# Shaping a minibinder against an archaeal nucleotidyltransferase domain

The starting design is a 77-residue minibinder with two strands and three helices, lying along an exposed strand of its target, a nucleotidyltransferase domain-containing protein from the TACK group. All structures and outcomes described here are computed rather than measured, and real binding may differ.

Target sequence: MNDIKSTYLKLVKEYMDEIKEALNGKLVSVCLFGSIARGDFTRESDIDLLIIAKNVPDDVGRRHSLFRESRRKILSSDTAVNLRRMGYSTTFSEIILTPEEVKTHPPILLDIVEEGIILYDDNNFLSSIIDEVRCRLKKLGAKRIKLKRGWYWLLKPDAKFGEEIIV

Starting design: MAIAGRDPDGKEPVRLNDPREMAEYLRRLVHENGLMTKEEKLEFVRSMLREAEKYDTESARVHREIFRRAIRELEAQ

A model of the two together, with the target as the first chain:
């Protein structure tokens, strides 16, 4: 049962090693999130990754192109072939941000704070930001409310009109 | 009452800090087609109403009325 999740983790670590080498010191953090991180994935689930890297292009398509060769190599790996033989998707869904973009506390951090698995983190960059977000959520009295499909954050239940909510 | 989250139709987060933004978002949710079923829309709005019912602030009272209106409109579909 947990063998599939551990196989996914092995695949992601292999991919992380490839992109770390390809980026030549520019990789800052890699974080797995979503259904695989939670353990409630299906055969159709994507592998959701947050990748934080220095000096990547502004254009989203060009960011993804940086990893094209590394991704192709990893999708041909024994680990990826094994997952597909067992009927599991090996489709990566990467969100690629710069450290400066992450410092703005983009909404993706709310996906990560409860269930993200940090696989690489230069100088605790991402973990420090996640700790800050977690602290702010606690001060606000924030709660994550689960639905049958999905969830939402109730950030500050007792917020006053016009109150600025900073996370 | 401030809410953030993902629209179940997509992965885009929403941030709704004041009653006008909440009312406009729910008007779109109720009247516009998307991937959410009627039952999923009702579950979402009823969940928010239940949370607002736990508080006796002016914001919570205003939000409860917004949520109740949305529920009535959904139930009338």
């Amino acid at each position: 049962m947990n063998d599939i999740k551990s196989t996914y983790l092995k695949l992601v670590k292999e991919y992380m090693d490839e992109i770390k080498e390809a980026l030549n010191g520019k990789l800052v953090s890699v974080c797995l999130f979503g259904s695989i991180a939670r353990g409630d994935f299906t055969r159709e689930s994507d592998i959701d990754l947050l990748i934080i890297a220095k000096n990547v292009p502004d254009d989203v398509g060009r960011r993804h192109s940086l990893f094209r060769e590394s991704r192709r190599k990893i999708l041909s790996s024994d680990t990826a072939v094994n997952l597909r033989r067992m009927g599991y998707s090996t489709t990566f869904s990467e969100i690629i941000l710069t450290p400066e973009e992450v410092k703005t506390h983009p909404p993706i951090l709310l996906d990560i704070v409860e269930e993200g698995i940090i696989l690489y983190d230069d100088n605790n960059f991402l973990s420090s930001i996640i700790d800050e977000v977690r602290c702010r959520l606690k001060k606000l009295g924030a709660k994550r409310i689960k639905l049958k499909r999905g969830w939402y954050w109730l950030l500050k239940p007792d917020a006053k009109f016009g109150e600025e909510i900073i996370v | 009452m401030a809410i953030a989250g993902r629209d179940p139709d997509g992965k885009e987060p929403v941030r709704l800090n004041d009653p006008r933004e909440m009312a406009e978002y729910l008007r779109r949710l109720v009247h516009e087609n998307g991937l959410m079923t009627k039952e999923e829309k009702l579950e979402f709005v009823r969940s928010m109403l239940r949370e607002a019912e736990k508080y006796d602030t002016e914001s919570a009272r205003v939000h409860r009325e917004i949520f109740r209106r949305a529920i009535r409109e959904l139930e009338a579909q």

In the binder's first strand, A2 and A4 form backbone hydrogen bonds with the target's W153, L155 and K156. Helix 2 covers the target's L147 and Y152, flanked by salt bridges from binder E40 to target R149 and binder E51 to target K143. Binder residues P19, E58, S59 and V62 surround F161, which projects from a target loop. Each candidate is made from, and compared with, the best design so far, called the working design.

## The F161 loop and the paired strand

H63F changes a histidine in binder helix 3 that has no lasting contact with the target. The variant is predicted to behave as a binder equivalent to the working design. The phenylalanine rests against the target's F161, and binder N17 gains a backbone hydrogen bond to target G162, but neither brings a clear benefit. The starting design stays.

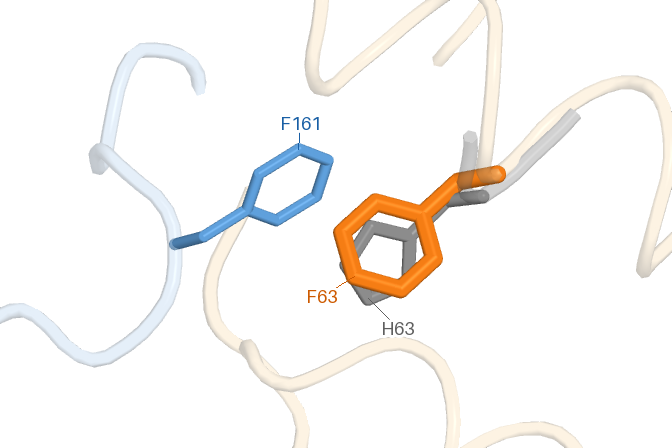
H63F beside target F161, with the old side chain in gray, the new one in orange and target residues in blue. The close-ups each come from a single predicted structure, whose polar contacts are dashed; the description keeps to bonds found in a majority of the models.

R6Y replaces a first-strand arginine that lies against the target's D111 and forms a salt bridge with it. All told, the variant is expected to bind no differently, and it is set aside. Tyrosine stays against D111 and reaches target W151, so aromatic contact may make up for the lost charge pair.

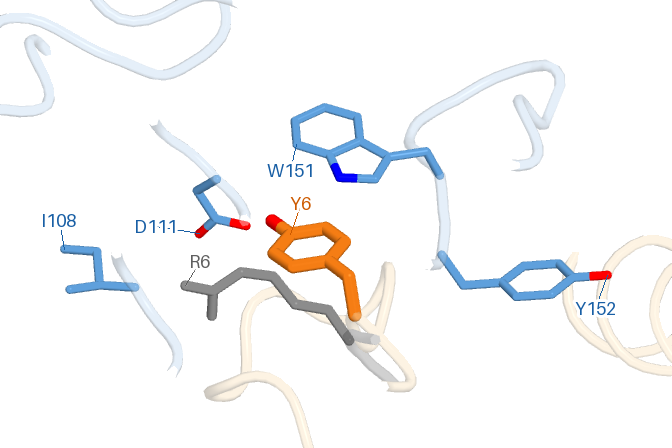
R6Y with target I108, D111, W151 and Y152.

Consider I3L+N17F. Binder I3 rests on the target's Y152, while N17, in a loop, only grazes target I165. Predicted affinity is lowered, and the pair is dropped. L3 meets target Y152 and L154, and F17 meets L155 and I165, so the added contacts do not explain the decline. Losing a strand-favoring isoleucine or a loop-friendly asparagine could be responsible.

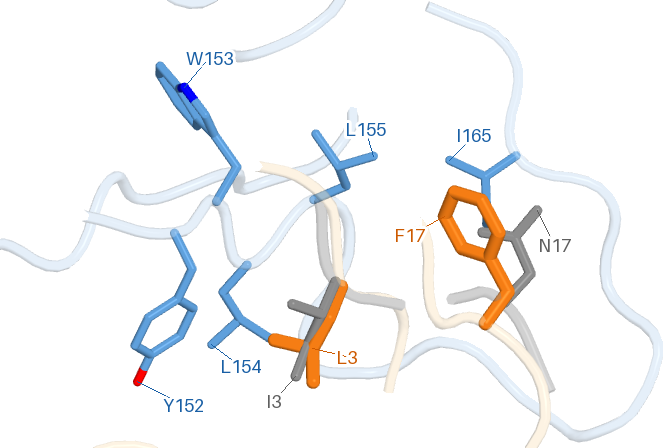
I3L+N17F with target Y152, W153, L154, L155 and I165.

## Helix 2 and the D111 contact

E43R reverses a charge in binder helix 2, where the glutamate lies against target L147 and K148 and hydrogen-bonds to the K148 backbone. The variant is predicted to be a severely compromised binder and is discarded. The model cannot place it reliably on the target. Arginine probably forfeits the hydrogen bond while bringing positive charge toward the target's K148 and R149.

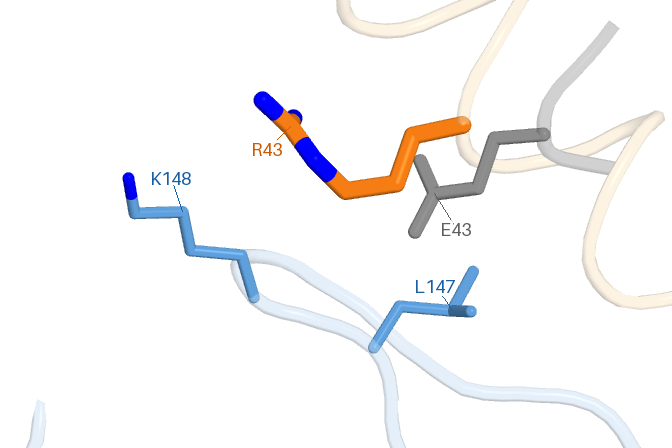
E43R with target L147 and K148.

R6I+E51D alters the arginine paired with target D111 and a helix 2 glutamate that forms a salt bridge with target K143 and touches I145 and L154. This variant is expected to bind far more weakly and is not kept. No dependable bound arrangement emerges. Aspartate retains the charge but may be too short to reach these partners, although this candidate alone cannot separate the two substitutions.

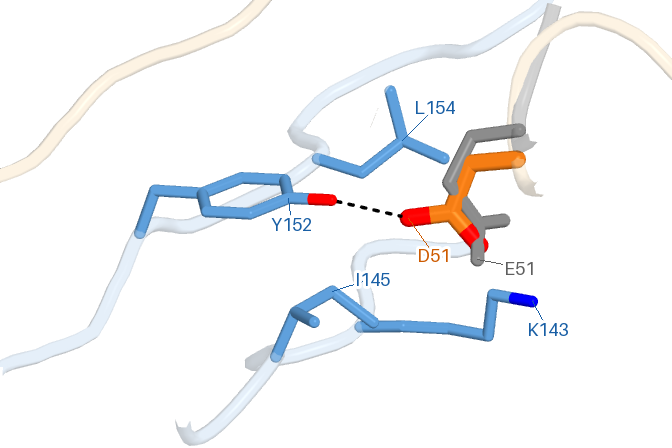
E51D with target K143, I145, Y152 and L154.

R6I+K11G combines the same replacement of the D111 partner with a change to a binder loop lysine that has no steady target contact. Predicted affinity is neither raised nor lowered, and the working design stands. I6 touches D111 without a salt bridge, and G11 stays clear of the target. Since isoleucine is tolerated here, E51D becomes the likelier cause of the preceding collapse.

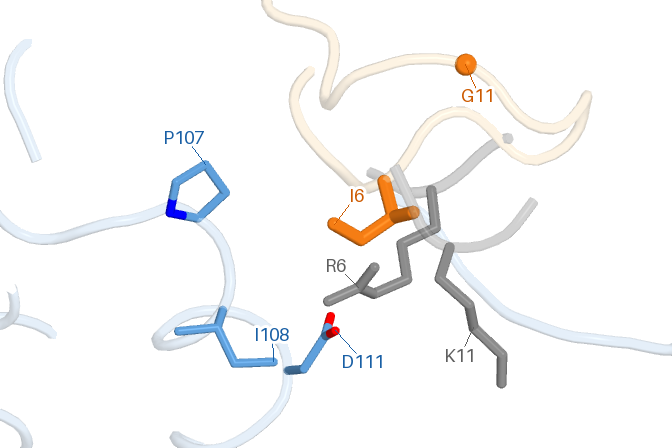
R6I+K11G with target P107, I108 and D111.

R6H puts histidine in place of the arginine that pairs with target D111. In the model it behaves as an equivalent binder, so arginine stays. H6 hydrogen-bonds to the backbone of target W151, and binder R15 gains a hydrogen bond to the backbone of target H105. With tyrosine, isoleucine and histidine all accommodated, the D111 salt bridge appears dispensable.

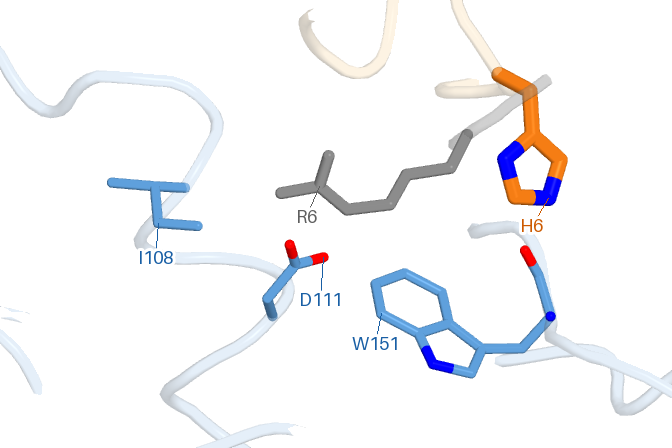
R6H with target I108, D111 and W151.

## Around the rim of the interface

Y55R changes a binder loop tyrosine that leans on the target's P157. Overall, the variant is predicted to bind no differently and is not adopted. Arginine keeps the P157 contact and adds a salt bridge to target D158, while binder R6 fits less closely against target D111. A charge pair at the rim competes with water, which may explain why it adds so little.

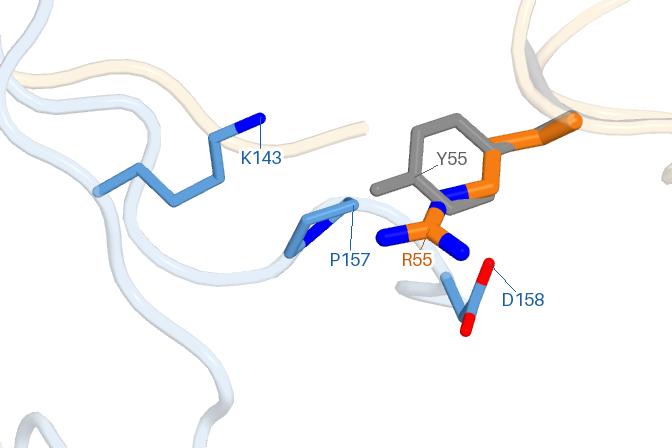
Y55R with target K143, P157 and D158.

Take P13L+H63F. Binder P13, in the second strand, touches the target's P107, and H63 has no steady partner. Predicted affinity is raised, and this becomes the working design. L13 spans target P107 and L110, F63 only brushes F161, and binder S59 gains a hydrogen bond to the backbone of target A159. Because H63F alone was neutral, P13L is the probable source of the gain: leucine covers more of this hydrophobic patch and suits a strand better than proline.

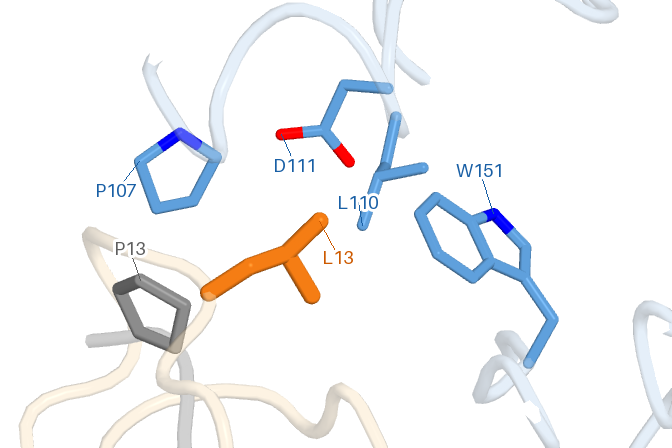
P13L with target P107, L110, D111 and W151.

I3A+K54Y changes the binder isoleucine resting on target Y152 and a helix 2 lysine lying close to the like-charged target K143. The variant is predicted to be a compromised binder and is dropped. A3 only skims target residues 152 to 155, Y54 hardly reaches K143, and binder S47 loses its backbone hydrogen bond to Y152. Any relief of repulsion may be outweighed by the loss of bulk at position 3.

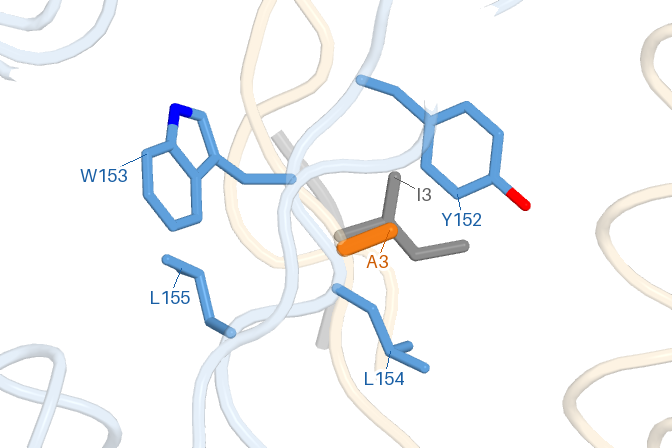
I3A with target Y152, W153, L154 and L155.

P19I+E58V alters two binder residues that both touch the target's F161, from helices 1 and 3. On balance, the variant is expected to bind more weakly, and neither change is kept. I19 holds its contact, but V58 nearly loses it. Binder M1 and P8 gain contacts, while L13 slips off target L110. Valine's short reach and poor fit in helices could contribute, though P19I may share the cost.

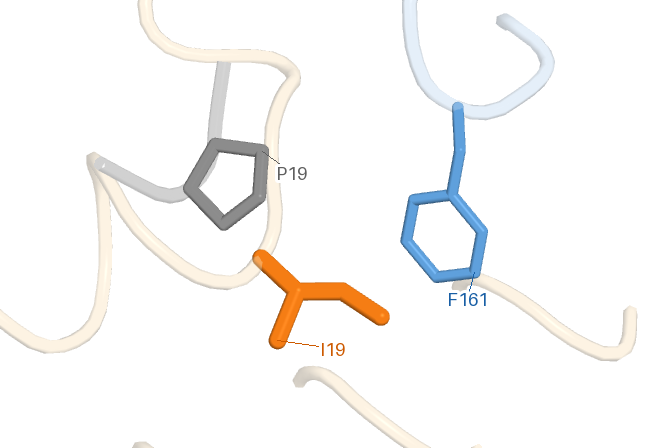
P19I with target F161.

Consider A2S+E58M. Binder A2 pairs with the backbone of target L155 and K156 and touches I165, while E58 borders target F161. Modelled affinity is lowered, and the working design stands. S2 preserves alanine's contacts, but M58 has no steady partner. Both pairs that replace E58 loosen its contact with F161, though a polar serine beside hydrophobic I165 could also be unfavorable.

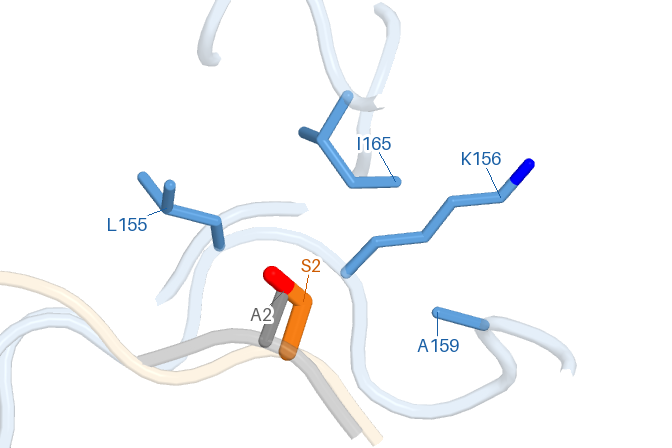
A2S with target L155, K156, A159 and I165.

R6G+S59G removes two binder side chains: R6 pairs with target D111, and S59 touches target F161 and hydrogen-bonds to the A159 backbone. The variant is predicted to be a poorer binder and is discarded. Those interactions give way to glancing contacts, G6 with W151 and Y152 and G59 with F161. Glycine may also loosen both the strand and the helix.

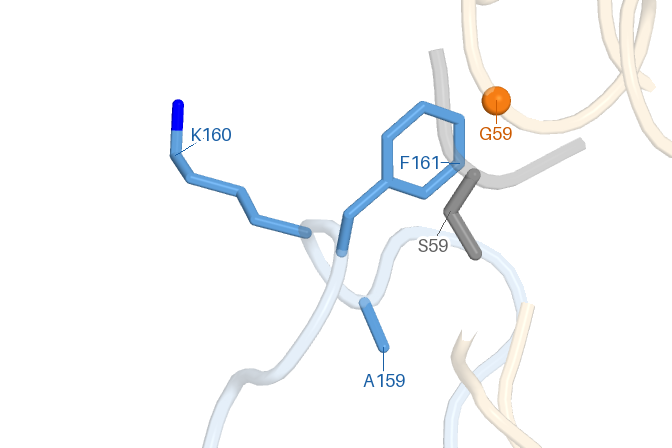
S59G with target A159, K160 and F161.

## The strands and the surface around Y152

G5A adds a methyl group to a first-strand binder residue that only brushes the target's Y152. All told, the variant is predicted to bind more strongly, and it becomes the working design. A5 still just grazes Y152, while binder R6 gains contact with target W151 and S59 loses its hydrogen bond to A159. These small shifts offer little explanation, but alanine may steady the strand that pairs with the target.

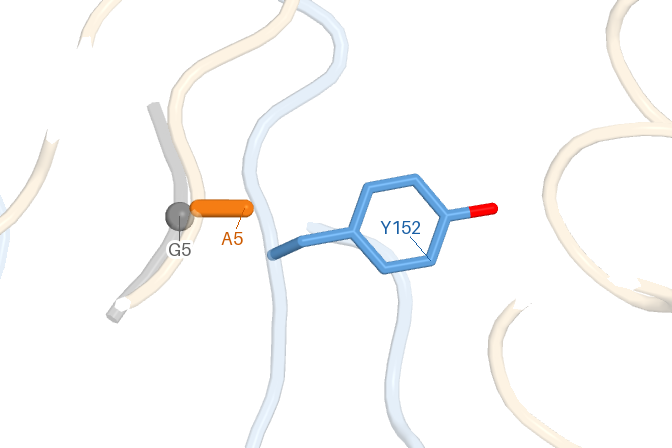
G5A with target Y152.

In R15I+N17E, binder R15 starts out against target L155, hydrogen-bonded to the I165 backbone. In the working design, N17 hydrogen-bonds to the backbone of target G162 and E163. Expected affinity is essentially unchanged, so the pair is not adopted. I15 keeps the L155 contact and E17 touches I165, but the hydrogen bonds vanish and binder F63 leaves target F161. These interactions seem replaceable.

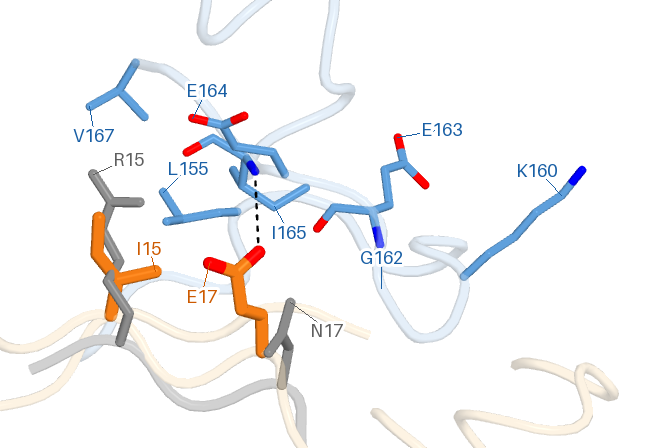
R15I+N17E with target L155, K160, G162, E163, E164, I165 and V167.

A5L enlarges the binder alanine that grazes target Y152. The variant is predicted to be a compromised binder, and alanine stays. Leucine makes no closer contact with Y152. Elsewhere binder R15 gains contact with target V167 and S59 regains its hydrogen bond, so the contacts leave the decline unexplained. The extra bulk may be awkward to accommodate within the binder.

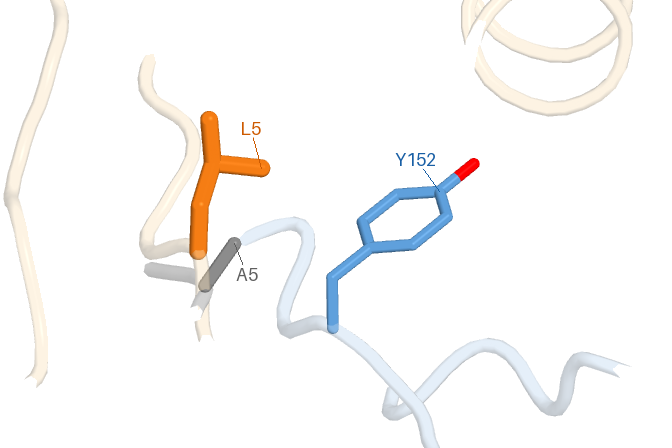
A5L with target Y152.

F44L+F63Y changes a helix 2 phenylalanine resting on target L147 and Y152, and the helix 3 phenylalanine against target F161. This variant is expected to bind more strongly, and both substitutions enter the working design. L44 keeps both partners, while Y63 only skims F161. Binder I3 settles against target Y152 and Y55 reaches D158, although R6 loses its W151 contact and N17 its hydrogen bonds. The smaller leucine may let its neighbors fit better, but neither substitution can be credited alone.

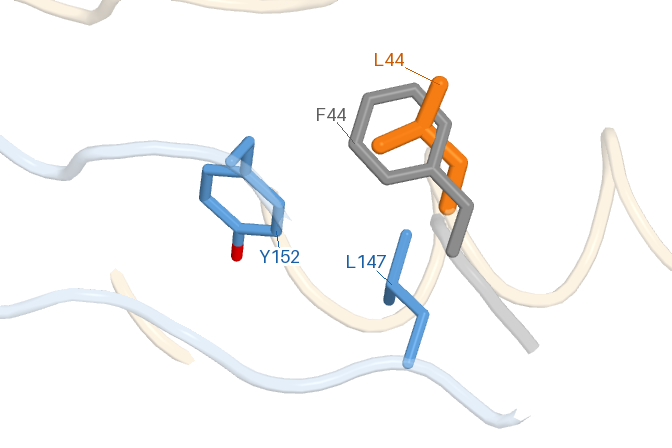
F44L with target L147 and Y152.

Consider A4D+A5G. Binder A4 pairs with the backbone of target W153, and A5 lightly touches Y152. Predicted affinity is sharply lowered, and the pair is dropped. D4 keeps the backbone pairing but presses a charge against the target's hydrophobic L110 and L155. G5 still grazes Y152, and binder K11 loses a salt bridge to target D46. Burying an acid is probably costly, and returning to glycine undoes an earlier gain.

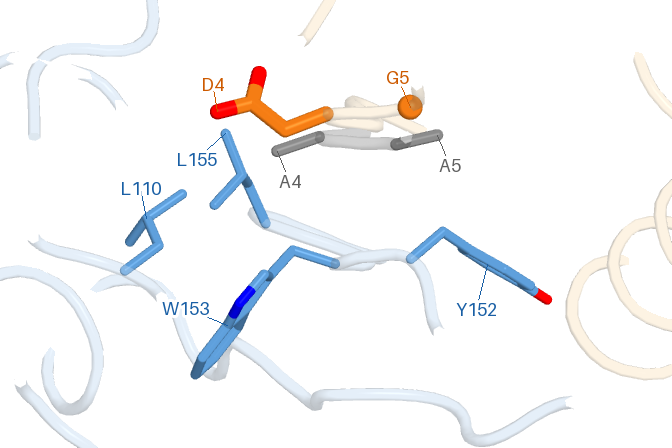
A4D+A5G with target L110, Y152, W153 and L155.

## The assembled interface

The best design overall carries G5A, P13L, F44L and H63Y. It is predicted to bind far better than the starting design, with a confidently modelled interface.

Final design: MAIAARDPDGKELVRLNDPREMAEYLRRLVHENGLMTKEEKLELVRSMLREAEKYDTESARVYREIFRRAIRELEAQ

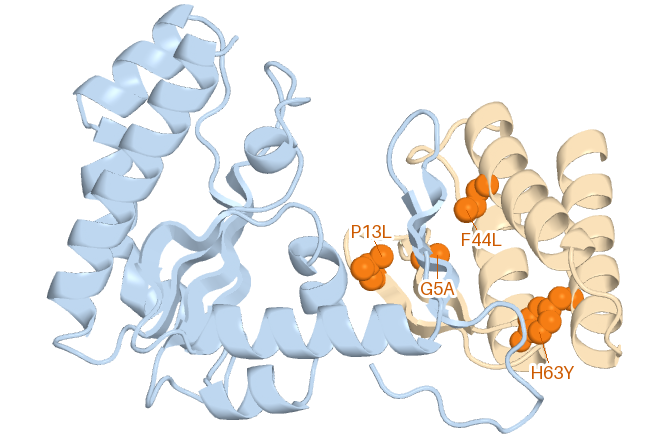
The whole final complex, with the target in pale blue, the binder in pale orange and the side chains that differ from the start as orange spheres.

## What this target wants

The predictions favor a binder whose first strand pairs with the target's backbone from W153 to K156, with alanine at binder positions 2, 4 and 5 and isoleucine at 3. They favor leucine at 13 to cover target P107, L110 and W151, and leucine at 44, tested only alongside tyrosine at 63, against target L147 and Y152.

In binder helix 2, the predictions favor keeping glutamate at 43 and 51, facing the target's K148 and K143, while S47 and M48 hold Y152. Around target F161, they support retaining binder P19, E58 and S59, although each was changed only as part of a pair. Positions 6, 15 and 55 are more permissive.

The changes to avoid are arginine at binder position 43, glycine or leucine at 5 and, on the evidence of paired substitutions, aspartate at 4 or 51 and glycine at 6 and 59 together. An added contact or salt bridge does not by itself bring better predicted binding.